Biochemist: The target is a lipocalin family protein from Flavobacterium sp.: MKTIILVSLFFLQFQTSDLVGKWSFSKFEPSKNLDNESKAIASNAFSKFSFEFRNDATYDMNKSRKKESGTWKTEAGFIVTTNSDGFTDKIKFIQKHKDTLRLEIEAGDFIVFNRAQ

The starting minibinder is: MSLTREEKIRIGKEAFEVVLKSNKFGFRPEDLEDELEEIVEEVSDDDDEDRELLREELRQLLEKFLKQ

Structural biologist: All structures and binding changes here are computed predictions, not measurements.

Biochemist: The first trial is p.Ala15Glu, in the binder's first helix, where alanine rests against target Ile41. What affinity change is expected?

Structural biologist: A large decrease, with no reliable placement of the binder. A longer, charged side chain probably fits poorly against that hydrophobic residue.

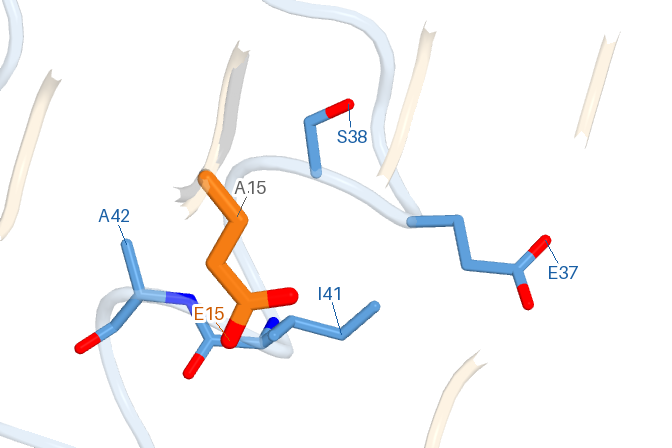
Edit p.Ala15Glu, overlaid on the earlier pose near target Ile41 and Ala42, with the old side chain gray, the new orange and target residues blue. Dashes in these pictures mark polar contacts in a single prediction; the text follows the consensus of the predictions, so the two can differ.

Biochemist: Binder Val18 touches target Phe28, Ala42 and Phe46, Glu30 grazes target Lys66, and Ile39 meets target Ile41. Keep or cut p.Val18Leu, p.Glu30Arg and p.Ile39Lys?

Structural biologist: Cut; predicted binding is far worse, with no trustworthy pose. Crowding or charge at hydrophobic contacts could be responsible.

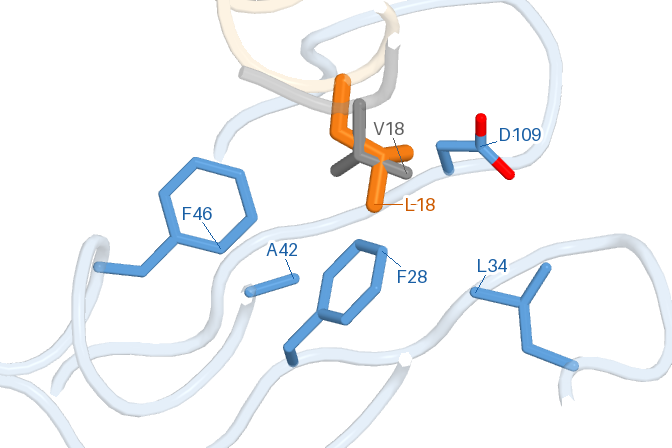
Edit p.Val18Leu near target Phe28, Ala42 and Phe46.

Biochemist: Next, p.Lys21Tyr, p.Glu35Ala and p.Glu42Leu replace a salt bridge to target Glu106 and hydrogen bonds to target Ser64 and Asn44, respectively. Does the binder hold differently?

Structural biologist: Yes, its predicted hold is much weaker, and its placement uncertain. Losing those polar contacts may explain it.

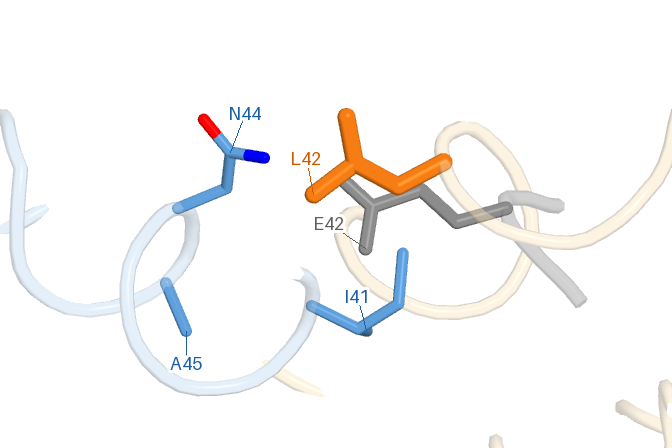
Edit p.Glu42Leu near target Ile41 and Asn44.

Biochemist: In the binder's second helix, Glu38 pairs with target Lys48. Which way does p.Glu38Asn move binding?

Structural biologist: Predicted binding hardly moves, so glutamate stays. Asparagine finds no lasting partner, suggesting that this salt bridge is dispensable.

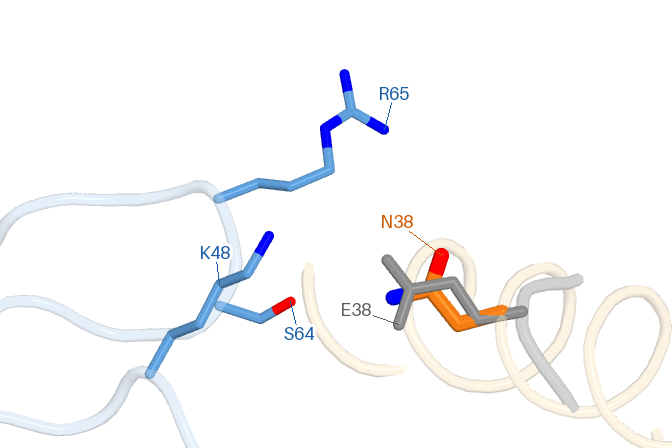
Edit p.Glu38Asn near target Lys48 and Arg65.

Biochemist: Binder Glu14 hydrogen-bonds to target Ser38. What is expected from p.Glu14Arg?

Structural biologist: An increase in predicted affinity, making this the best design so far. Arg14 lies against target Leu34 and takes over from binder Arg10 in pairing with target Asp35. A positive charge likely suits that acidic neighbour better.

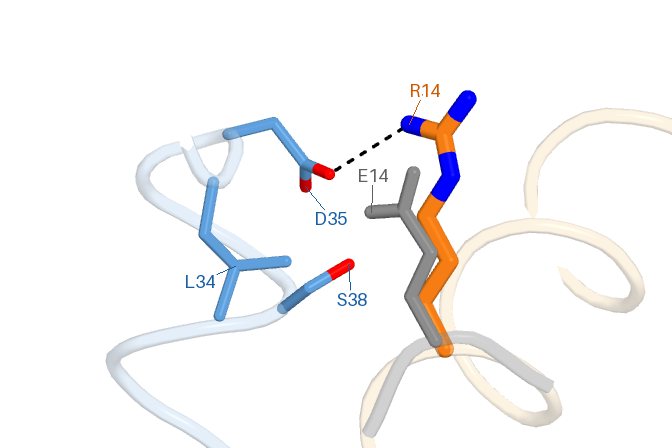
Edit p.Glu14Arg near target Leu34, Asp35 and Ser38.

Biochemist: Binder Glu35 and Glu42 still hydrogen-bond to target Ser64 and Asn44. Your call on p.Glu35Lys with p.Glu42Phe?

Structural biologist: Cut; modelled binding worsens. Lys35 bonds to the target backbone at Ala45 and Lys63, while Phe42 touches target Ile41 and Asn44 without the hydrogen bond. Binder Arg28 and Glu38 lose salt bridges, so the losses may outweigh the gains.

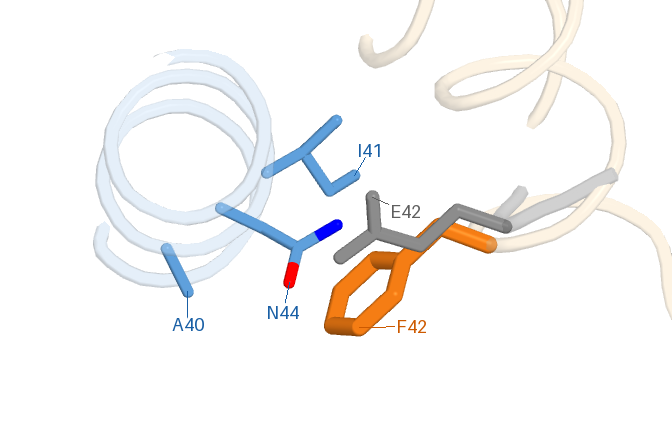
Edit p.Glu42Phe near target Ile41 and Asn44.

Biochemist: Does p.Arg14Tyr, replacing the arginine against target Leu34 and Asp35, change the hold?

Structural biologist: Yes, it weakens greatly in the prediction, and no dependable pose emerges. Tyrosine cannot form the salt bridge, which plausibly matters.

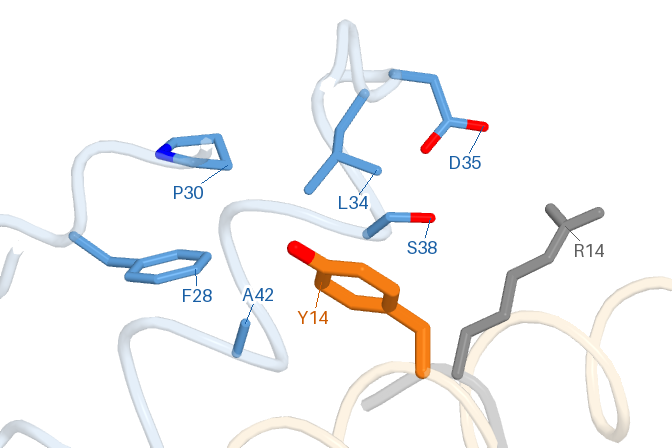
Edit p.Arg14Tyr near target Leu34 and Asp35.

Biochemist: Binder Ile11 touches target Glu37, Lys24 skims the target's strands, and Glu38 pairs with target Lys48 and Arg65. Which direction for p.Ile11Val, p.Lys24Glu and p.Glu38Thr?

Structural biologist: Steeply downward for predicted binding. Val11 touches target Glu37 and Ser38, Thr38 loses the salt bridges, and Glu24 sits near target Asp89. Repulsion there might contribute, though no edit is isolated.

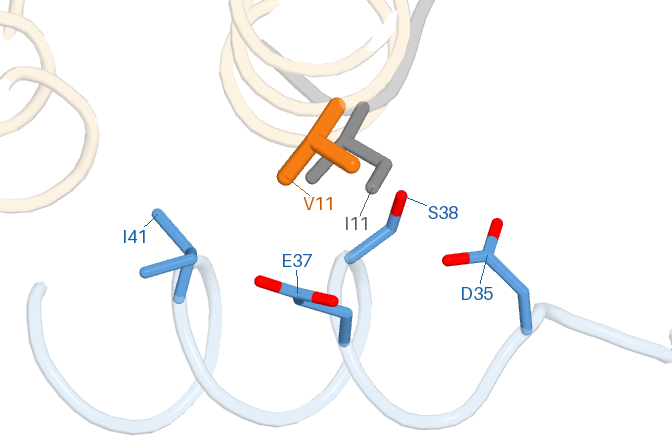
Edit p.Ile11Val near target Glu37 and Ser38.

Biochemist: Binder Ile11 meets target Glu37, Val18 meets target Phe28, Ala42 and Phe46, and loop residue Asp31 pairs with target Lys63. What is expected from p.Ile11Met, p.Val18Thr and p.Asp31Gly?

Structural biologist: A large drop in computed affinity. Without a credible pose, contacts cannot explain it, although glycine may loosen the loop.

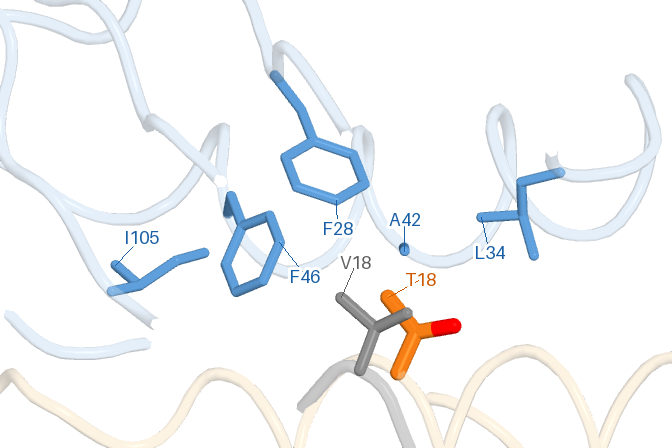
Edit p.Val18Thr near target Phe28, Ala42 and Phe46.

Biochemist: Keep or cut p.Lys21Tyr alone, where lysine pairs with target Glu106?

Structural biologist: Cut; predicted binding is far worse. Tyrosine still touches target Glu106, so the charge pairing appears to be what counts.

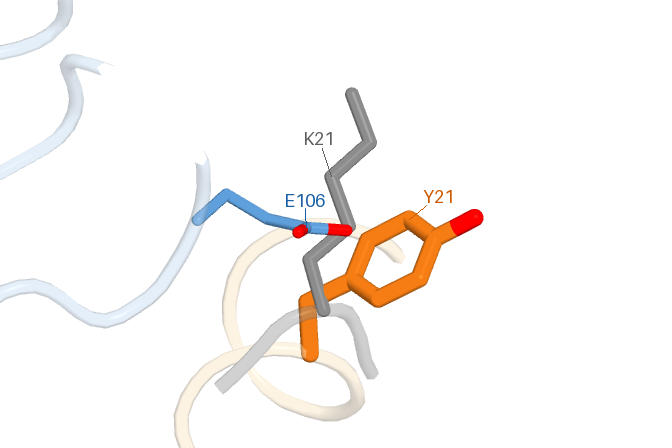
Edit p.Lys21Tyr near target Glu106.

Biochemist: Binder Ser22 touches target Phe46 and Ile105, and Glu42 touches target Ile41 and Asn44. Do p.Ser22Ala and p.Glu42Gln alter the hold?

Structural biologist: Yes, it is predicted to improve, and both carry forward. Those contacts persist, including the hydrogen bond to target Asn44, while binder Arg28 switches from target Asp85 to Asp89. Alanine may suit its hydrophobic neighbours better, and glutamine bonds without a charge, but either could be responsible.

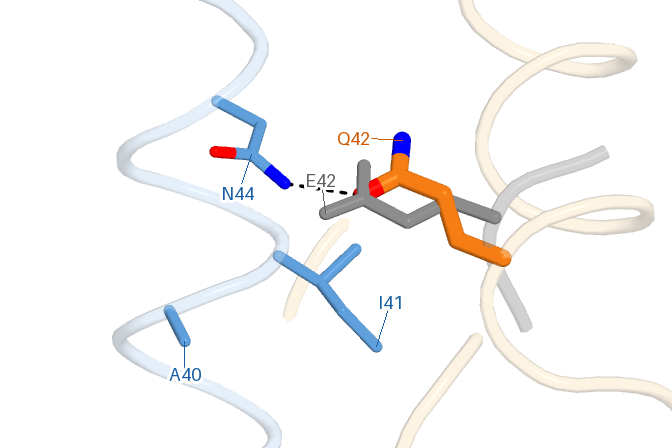
Edit p.Glu42Gln near target Ile41 and Asn44.

Biochemist: Binder Leu3 grazes target Glu37, while Glu30 and Asp34 pair with target Lys63 and Arg65. Which direction for p.Leu3Asn, p.Glu30Tyr and p.Asp34Tyr?

Structural biologist: No real change is predicted, so none is kept. Asn3 hydrogen-bonds to target Glu37, Tyr30 has no stable partner, and Tyr34 leans on target Arg65. New contacts may offset the lost salt bridges.

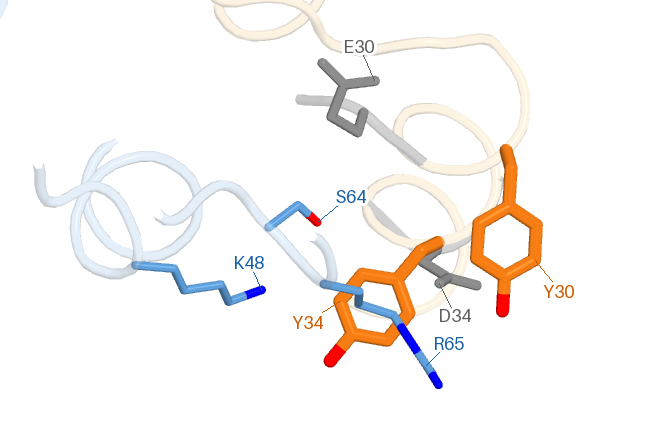
Edits p.Glu30Tyr and p.Asp34Tyr near target Lys48, Ser64 and Arg65, with the old binder overlaid on the new pose.

Biochemist: Binder Ile11 touches target Glu37 and Ser38; loop residue Phe27 nestles among target Phe49, Leu103, Ile111 and Phe113; Glu38 pairs with target Arg65. What is expected from p.Ile11Leu, p.Phe27Leu and p.Glu38His?

Structural biologist: A large decrease in predicted affinity. Leu11 adds target Ile41, but His38 loses the salt bridge and Leu27 leaves the hydrophobic cluster. I suspect the lost aromatic packing, though it isn't tested alone.

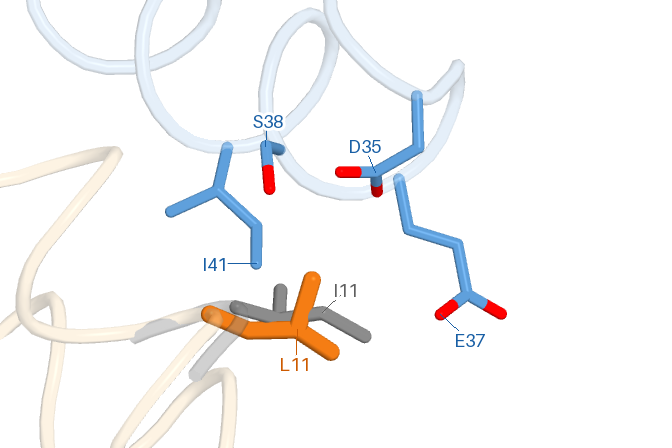
Edit p.Ile11Leu near target Glu37, Ser38 and Ile41.

Biochemist: Binder Ala15 sits against target Ile41 and Ala42, while Asp31 and Glu38 pair with target Lys66 and Arg65. Your call on p.Ala15Arg, p.Asp31Ala and p.Glu38Ala?

Structural biologist: Cut; modelled binding falls sharply, with no convincing pose. Like glutamate earlier, arginine may be too large at position 15, and the lost acids could also matter.

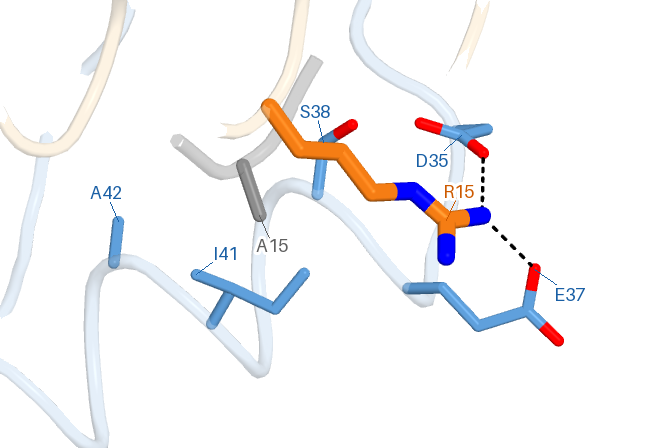
Edit p.Ala15Arg near target Ile41 and Ala42.

Biochemist: Now p.Ile11Met, p.Val18Thr and p.Asp31Gly return on the best design so far. The old residues meet target Glu37 and Ser38, the target's Phe28 patch, and target Lys66, respectively. Does the hold change?

Structural biologist: Yes, it is again predicted to be far weaker. Met11 still reaches both partners and Thr18 keeps valine's contacts, but Gly31 loses the salt bridge. That loss or a floppier loop may contribute.

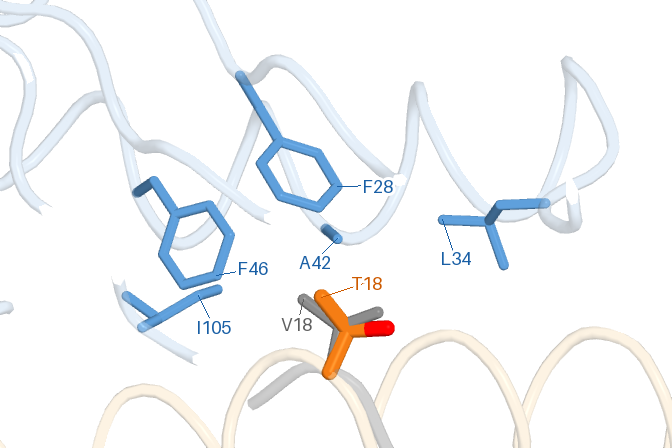
Edit p.Val18Thr near target Phe28, Ala42 and Phe46.

Biochemist: Binder Val18 touches target Phe28, Ala42 and Phe46; Glu30 pairs with target Lys63 but lies near target Glu68; Arg51, in the third helix, has no steady target partner. Which direction for p.Val18Ser, p.Glu30Asp and p.Arg51Ala?

Structural biologist: Upward: predicted binding improves, and all three stay. Ser18 retains only target Phe28, and Ala51 stays out of contact. Asp30 hydrogen-bonds to the target backbone at Ser64, Arg65 and Lys66. The shorter acid may fit that loop better and ease repulsion, though credit cannot be assigned.

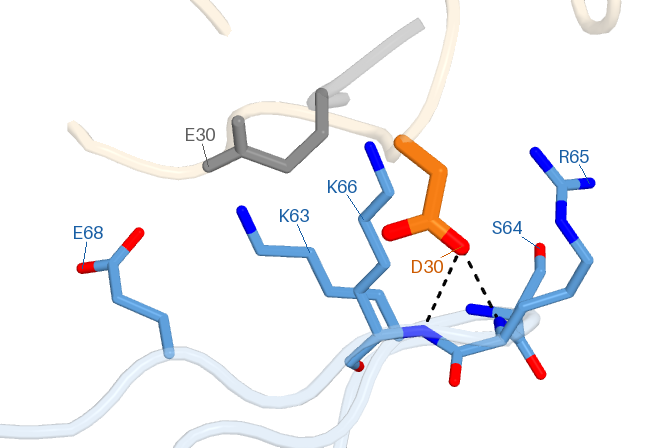
Edit p.Glu30Asp near target Lys63, Ser64, Arg65 and Lys66.

Biochemist: Which design is best overall?

Structural biologist: The one carrying p.Glu14Arg, p.Val18Ser, p.Ser22Ala, p.Glu30Asp, p.Glu42Gln and p.Arg51Ala. It has a confidently modelled interface and is predicted to bind far better than the start: MSLTREEKIRIGKRAFESVLKANKFGFRPDDLEDELEEIVEQVSDDDDEDAELLREELRQLLEKFLKQ

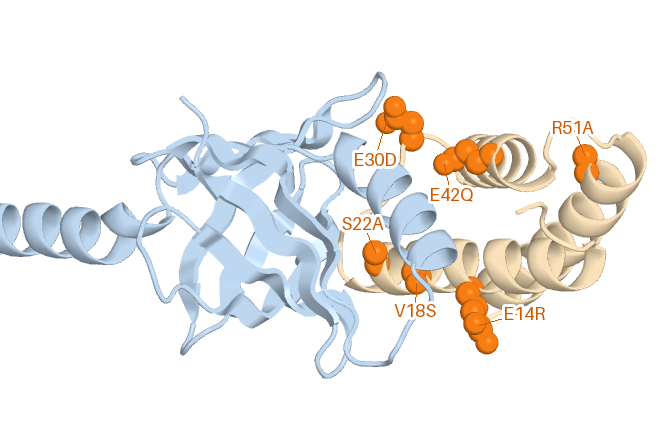
The final complex, with the target pale blue, the binder pale orange and changed side chains as orange spheres.

Biochemist: What does this target want from a binder?

Structural biologist: Along the first helix, the predictions favor positive charges at 14 and 21, facing target Asp35 and Glu106, and small side chains at 15 and 22, against hydrophobic surfaces. Position 18 accommodates valine or serine.

On evidence from combined edits, they favor a loop with phenylalanine at 27, in the cluster around target Phe49, and aspartate at 30, against the target backbone. In the second helix, Ile39 and Gln42 cover target Ile41, with the glutamine also bonding to target Asn44. Nearby binder acids meet target Lys48 and Arg65, though those at 34 and 38 seem replaceable.

The predictions disfavor tyrosine at 14 or 21 and long, charged residues at 15. Less certainly, they argue against shrinking binder Phe27 or replacing Asp31.